Client: The binder covers a mostly helical, lysine-rich surface of the regulatory protein RecX from Halanaerobium, possibly a single domain of it.

Target sequence: MDQEELKKAKNKAFKLLSYRERTIQEMRDRLEKKDFSLEVIDKVIDYLLDKDLLNEKRFSELWIRSRINNHPRGRRLIYKELRNKGVKKQIINTALDEYLSREEEIKMAEYLSNKWLRRRKEEDRSSYKLKNYLSNKGFDYDIIFEVTDK

Starting minibinder, 71 residues: SDEDEAEALMEEIIRLLFRLREDPLSEEERRKIRERIEELLARLRGLGGGGINPRVMRVLEEIFEEAARRR

Predicted structure:
Amino acid sequence: MDQEELKKAKNKAFKLLSYRERTIQEMRDRLEKKDFSLEVIDKVIDYLLDKDLLNEKRFSELWIRSRINNHPRGRRLIYKELRNKGVKKQIINTALDEYLSREEEIKMAEYLSNKWLRRRKEEDRSSYKLKNYLSNKGFDYDIIFEVTDK
Amino acid sequence: SDEDEAEALMEEIIRLLFRLREDPLSEEERRKIRERIEELLARLRGLGGGGINPRVMRVLEEIFEEAARRR
Repeated sequence: MDQEELKKAKNKAFKLLSYRERTIQEMRDRLEKKDFSLEVIDKVIDYLLDKDLLNEKRFSELWIRSRINNHPRGRRLIYKELRNKGVKKQIINTALDEYLSREEEIKMAEYLSNKWLRRRKEEDRSSYKLKNYLSNKGFDYDIIFEVTDK
Repeated sequence: SDEDEAEALMEEIIRLLFRLREDPLSEEERRKIRERIEELLARLRGLGGGGINPRVMRVLEEIFEEAARRR
């Protein structure tokens, strides 16, 4: 293995991680764009996992907490976002079960519902349109019905 | 910008760490490199009030301690 290439790839990885957490897939994609060999990339990914610099469950927890705190949406949309980042289905499901409670999901849906209603005249407050809006925000029907049928 | 400075500092730190670990260095050269790495790490810690990922900082410091201990 070319030790100079390995050094350069680790350097690039440290730069990328200095700004924020990344998934394995994002790190792999970024290193491939720099034309590092697959052997070197695999070695760097293994190194980063060993040093806890990459951790997809931790990435998922941070993503979920950011959505709860700053960008409310339902678990179906959060799942899709994490899938788009390359996180494995099992890790996402575990993270959602651990870090997104039903109570938190209801609160997010209530927040979005109240915001949607306040921006509309009484005549435009169709229950059907509100439920569709919440569905597009990624909430499951049991959450939607609990928030809208109170 | 602080991000550009942080990137430059990390590049230099990593370069020096590899020299300390891999190159045949005299004791004087090793001392100078250690002093430089310590200075750069201190500057990096000072940027943006901890704007650098603390896990990256921890790993850089671990590498430095390992390289400084090996003979």

What holds them together?

Consultant: Binder helix 1 lies along target K7, N11, K15 and S18, while helix 3 covers target F14, L17 and L53 and forms salt bridges with K51 and D52. Every structure and outcome here is a computed view of the interface, with no laboratory measurement behind it.

Client: If the binder acquires I14N, which way does binding move?

Consultant: Downward, in the prediction. Binder I14, in helix 1, rests against target N11, and the mutant has no reliable placement. Asparagine probably offers too little nonpolar surface. The starting design remains the current lead.

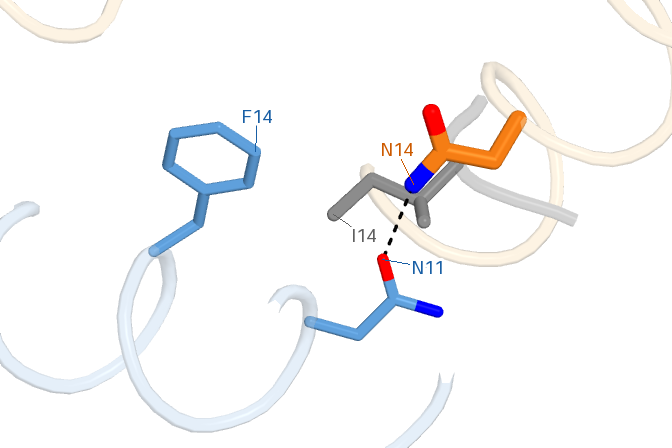
Binder swap I14N near target N11 and F14, with the old side chain gray, the new one orange and target residues blue. These views use one predicted model apiece and draw its polar contacts as dashes; the discussion ignores those that don't recur across predictions.

Client: How do F18L and R55K affect recognition of the target?

Consultant: Predicted recognition suffers badly. Binder F18 lies against target K7, and R55, in helix 3, pairs with target D52. The mutant cannot be docked convincingly. Losing either the ring or arginine's broad charged group could be responsible.

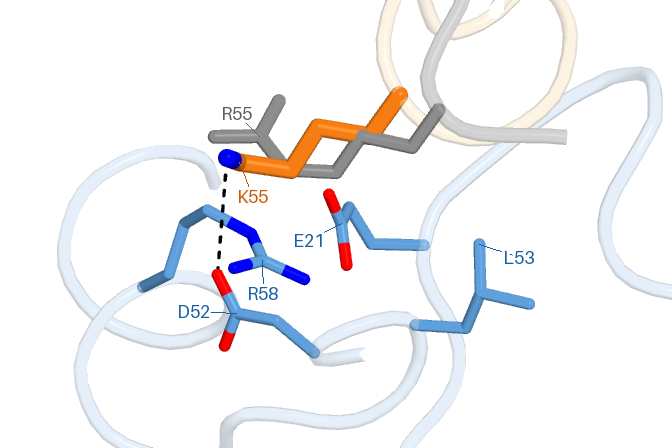
R55K with target E21, D52, L53 and R58.

Client: Is E62A better, worse or the same?

Consultant: Worse, as modelled. Binder E62, in helix 3, forms a salt bridge with target K51. Alanine cannot, which may explain why the pose becomes uncertain.

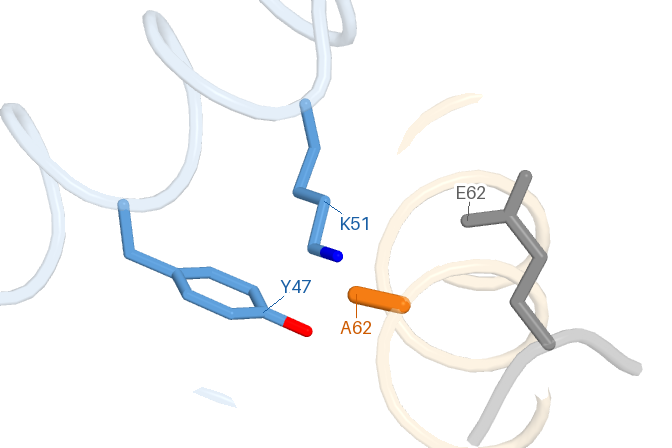
E62A overlaid on the earlier pose, with target Y47 and K51.

Client: Explain what E11I, F18Y and I52R do to binding.

Consultant: They are predicted to impair it, leaving no dependable pose. Binder E11 gives up the charge that pairs with target K15, F18 gains a hydroxyl near target K7, and loop residue I52, against target S18, turns positive. Their effects cannot be separated.

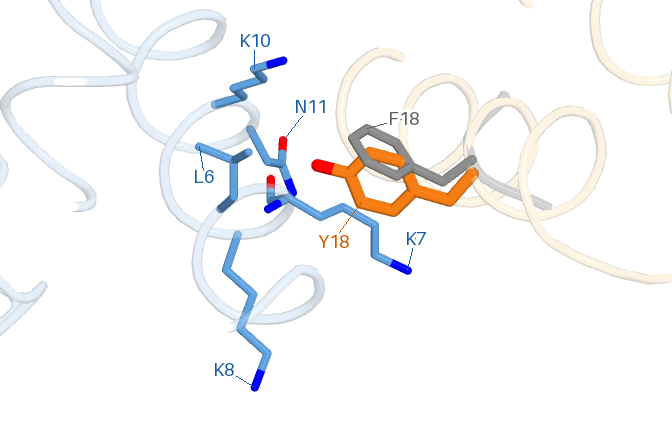
F18Y overlaid on the earlier pose, with target K7, K10 and N11.

Client: Suppose the current lead takes I14S and V59W. Where does binding go?

Consultant: Sharply downward, most likely, and no clear pose emerges. Serine strips nonpolar surface from binder position 14. Binder V59 nestles among target F14, K51 and L53, where tryptophan may not fit.

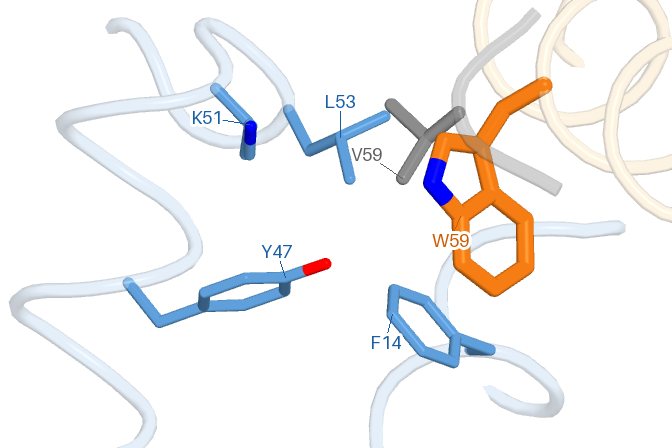
V59W with target F14, Y47, K51 and L53.

Client: Can you help me understand recognition with E3Y and I14Y?

Consultant: It looks essentially the same in the model, so neither swap is kept. In helix 1, binder Y3 settles against target Y19, which E3 only grazes, and Y14 reaches target F14 as well as N11. Position 14 apparently accommodates a large ring.

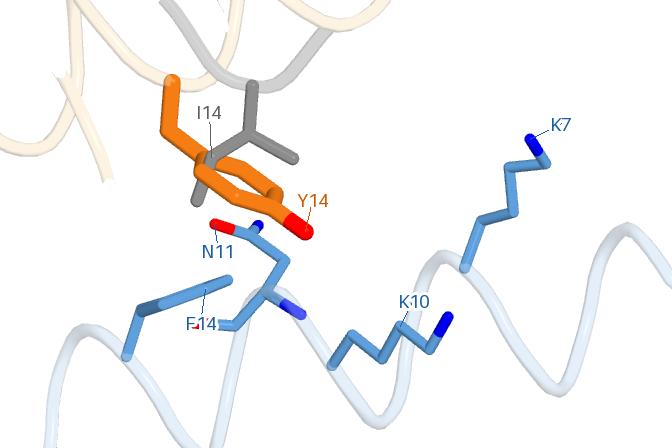
I14Y with target K7, K10, N11 and F14.

Client: How does the M10I, L44F mutant compare?

Consultant: It is predicted to bind better and becomes the current lead. Binder I10 retains methionine's contacts with target K15 and S18 and adds target F14. In helix 2, F44 brushes target S18, where leucine has no lasting contact, while binder I52 loosens from S18. Better nonpolar packing is plausible, though neither swap can take the credit alone.

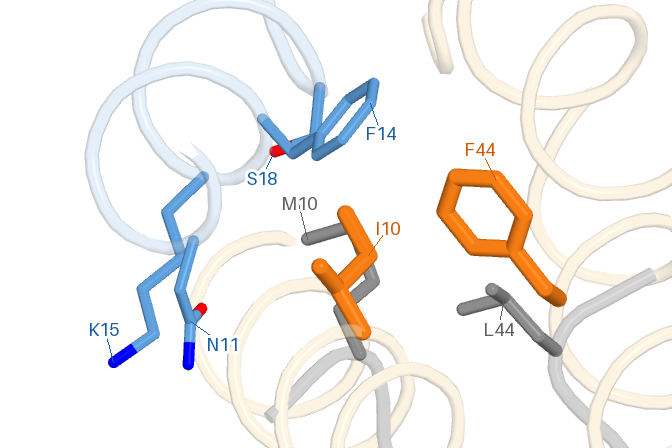
M10I and L44F with target N11, F14, K15 and S18.

Client: What do E7D, K32R and V59G do to binding?

Consultant: They impair predicted binding severely, and the pose is unresolved. Binder E7 touches target K15, and K32, in helix 2, has no regular partner. I suspect V59G, since glycine removes the side chain among target F14, K51 and L53 and tends to destabilize helices.

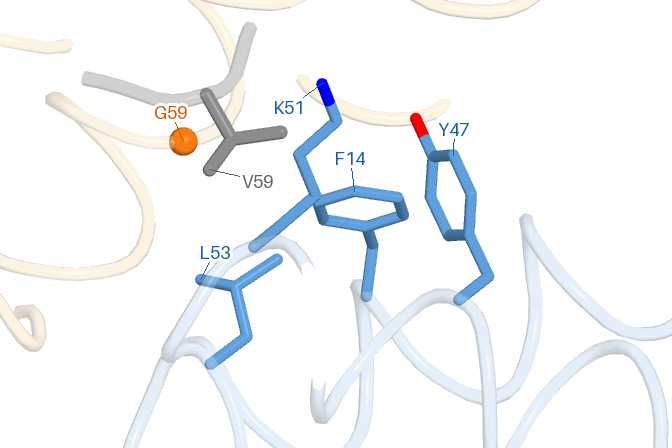
V59G with target F14, Y47, K51 and L53.

Client: With E7D, R21L and I52A, which direction would binding move?

Consultant: Upward, by prediction, and all three carry forward. Where E7 simply touches target K15, D7 adds a salt bridge and hydrogen bonds to K15's backbone and target Y19. Binder position 21 stays out of contact, and 52 still skims target S18. Elsewhere, binder F18 gains target K10 and F14, and E22 gains K7, while E3 and R58 lose contacts. The benefit may come from this wider resettling.

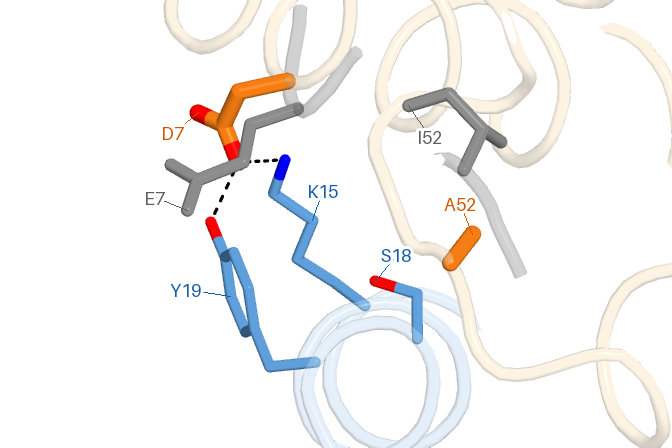
E7D and I52A, with the old binder overlaid on the new pose, beside target K15, S18 and Y19.

Client: What happens to recognition with D23Q and L60W?

Consultant: It is expected to suffer greatly, with no trustworthy pose. Binder loop residue D23 pairs with target K7, despite nearby E4, and L60 leans on target F14 from helix 3. Glutamine removes the charge, and tryptophan may crowd the ring.

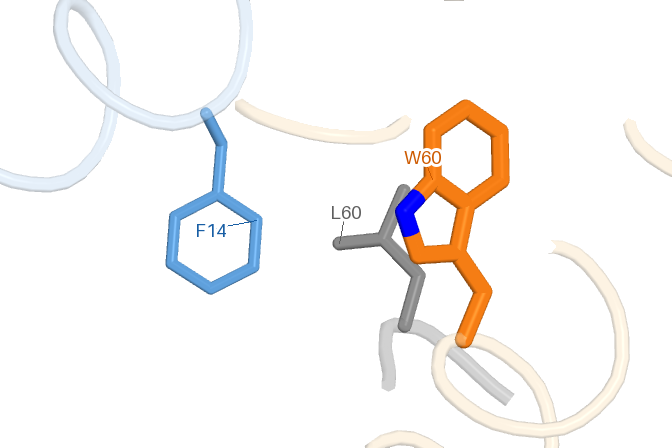
L60W overlaid on the earlier pose, with target F14.

Client: Is F18H with I63Y better, worse or level with the current lead?

Consultant: Far worse in the prediction, which finds no firm placement. Binder F18 spans target K7, K10 and F14, and I63 meets F14 from helix 3. Both swaps bring polar groups into what seems to be nonpolar packing.

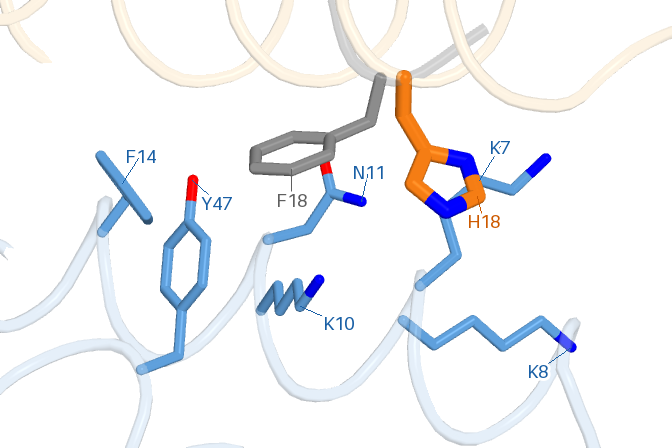
F18H overlaid on the earlier pose, with target K7, K10, N11 and F14.

Client: Explain the effect of E22S.

Consultant: It greatly impairs modelled binding. At the end of helix 1, binder E22 lies along target K7 and pairs with K10; serine hardly reaches K7. Binder F18 also loses target F14, and D7 its bonds to K15, although R55 gains a salt bridge with target E21. A short side chain may leave this end poorly supported.

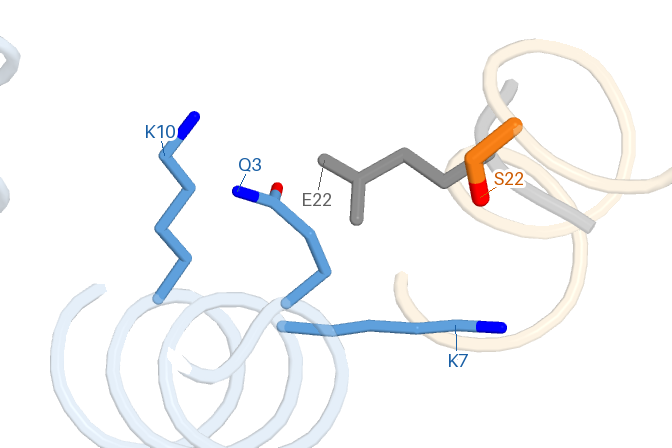
E22S with target Q3, K7 and K10.

Client: If the current lead gains V56I and R69E, how does binding shift?

Consultant: Steeply downward, the model suggests, with no settled pose. Binder V56 fits against target L17 and S18, where an extra carbon may be too much. R69, also in helix 3, has no steady partner, but reversing its charge could matter indirectly.

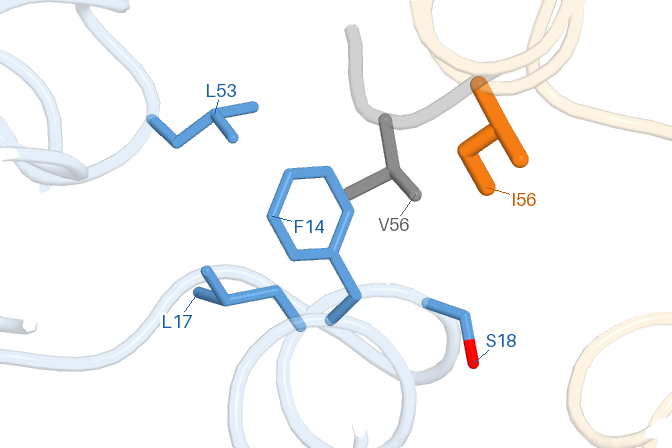
V56I overlaid on the earlier pose, with target F14, L17, S18 and L53.

Client: I wonder how E22Y affects recognition.

Consultant: Predicted recognition improves, making this the current lead. Binder Y22 lies against both target K7 and K10, replacing the K10 salt bridge with a hydrogen bond. Given the serine result, reach and packing seem to matter more than charge. The gain comes despite binder D7 losing its bonds to target K15 and Y19.

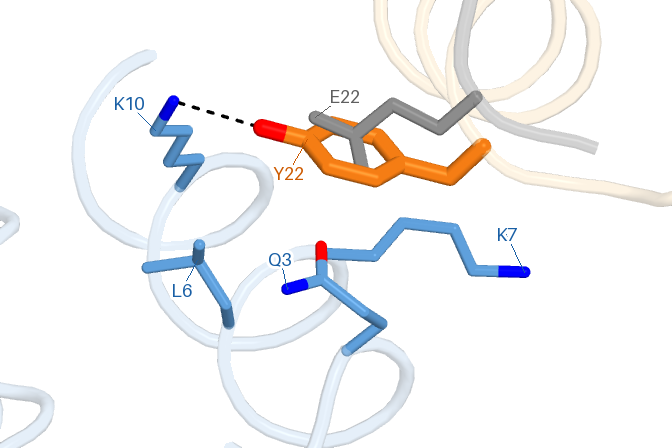
E22Y with target Q3, L6, K7 and K10.

Client: Is L17I better, worse or the same?

Consultant: Better, as computed, and it is kept. Neither side chain at this helix 1 position stays in touch with the target, so the contacts offer no explanation.

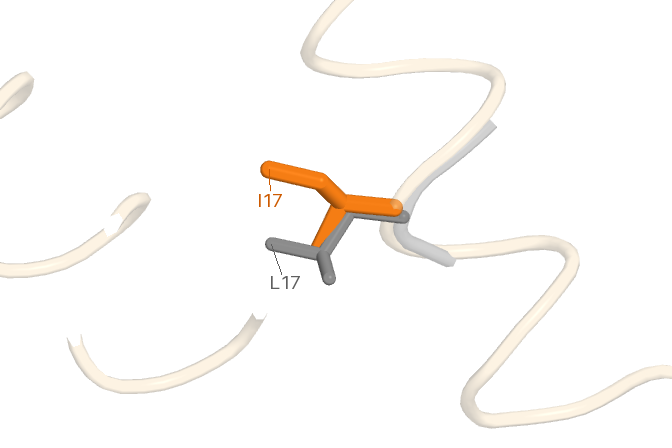
L17I, with no target residue close enough to draw.

Client: What do I14D, R55W and V59Q do to binding?

Consultant: They are predicted to impair it heavily, and no credible pose remains. Binder I14 now touches target N11, F14 and K15, and V59 also adjoins F14, so both swaps put polar groups by that ring. R55W removes the salt bridge with target D52. Any of them could contribute.

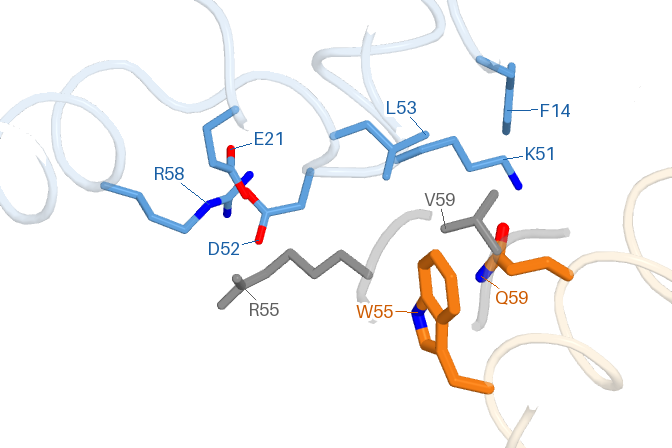
R55W and V59Q overlaid on the earlier pose, with target F14, K51, D52, L53 and R58.

Client: Imagine adding R15Q, N53W and I63H. Which way does binding go?

Consultant: A long way down, most likely, with the placement unclear. Binder R15 only grazes target N11, but loop residue N53 hydrogen-bonds to target E21 and the backbones of L17 and S18. Tryptophan probably disrupts that network, while histidine makes binder position 63 more polar beside target F14.

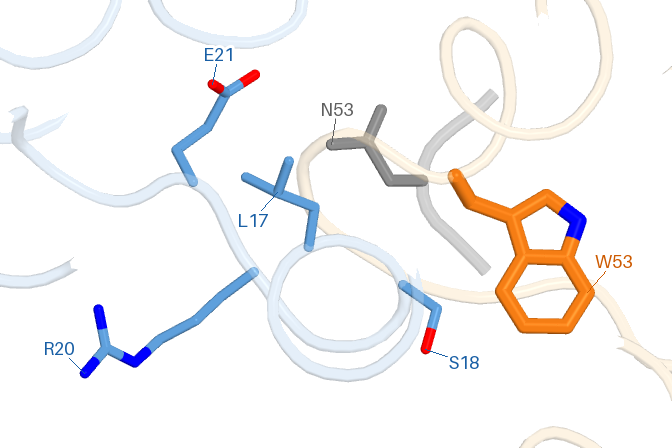
N53W with target L17, S18, R20 and E21.

Client: How does P24G change recognition?

Consultant: It looks about the same in the prediction, so the current lead stands. Neither proline nor glycine at this binder loop position makes lasting contact with the target.

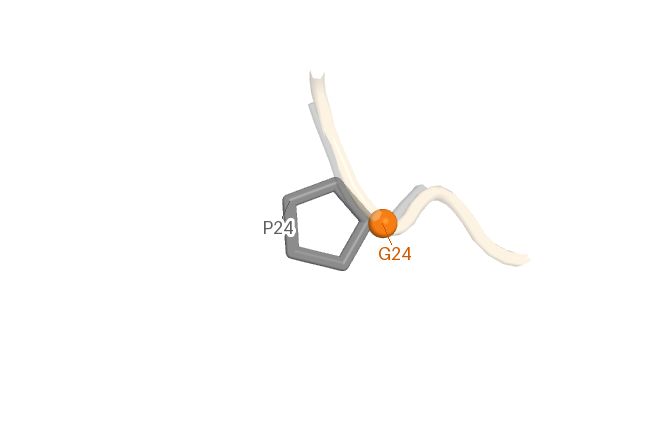
P24G, with no target residue close enough to draw.

Client: Which design is best overall?

Consultant: The one carrying E7D, M10I, L17I, R21L, E22Y, L44F and I52A. It is predicted to bind far better than the start, with a confidently modelled interface.

Final sequence: SDEDEADALIEEIIRLIFRLLYDPLSEEERRKIRERIEELLARFRGLGGGGANPRVMRVLEEIFEEAARRR

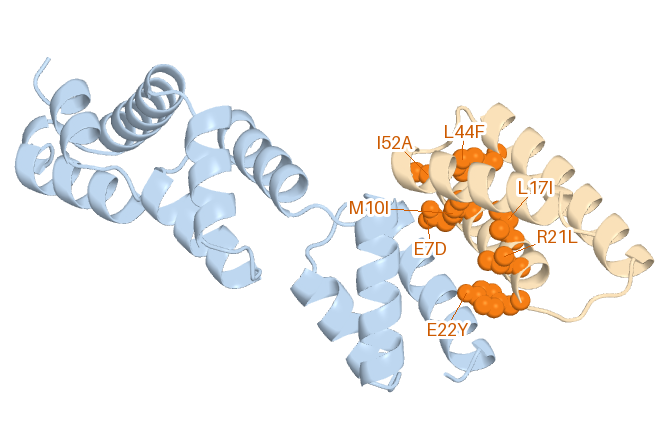
The final complex, with the target pale blue, the binder pale orange and side chains that differ from the start as orange spheres.

Client: What does this target want from a binder?

Consultant: The predictions favor surrounding target F14 with nonpolar side chains: binder I14, F18, V59, L60 and I63. Beside them, binder I10 and V56 cover target S18, and tyrosine at 22 suits target K7 and K10. Polar anchors complete the interface: binder E11 with target K15, D23 with K7, R55 with D52, and N53 with L17, S18 and E21.

Avoid asparagine at binder position 14, serine at 22 and alanine at 62, each predicted to hurt on its own, although E62's salt bridge is not among the final contacts. The predictions also discourage small polar groups around target F14 and drastic size changes at binder positions 53, 59 and 60, but that evidence comes from combined swaps and is less certain.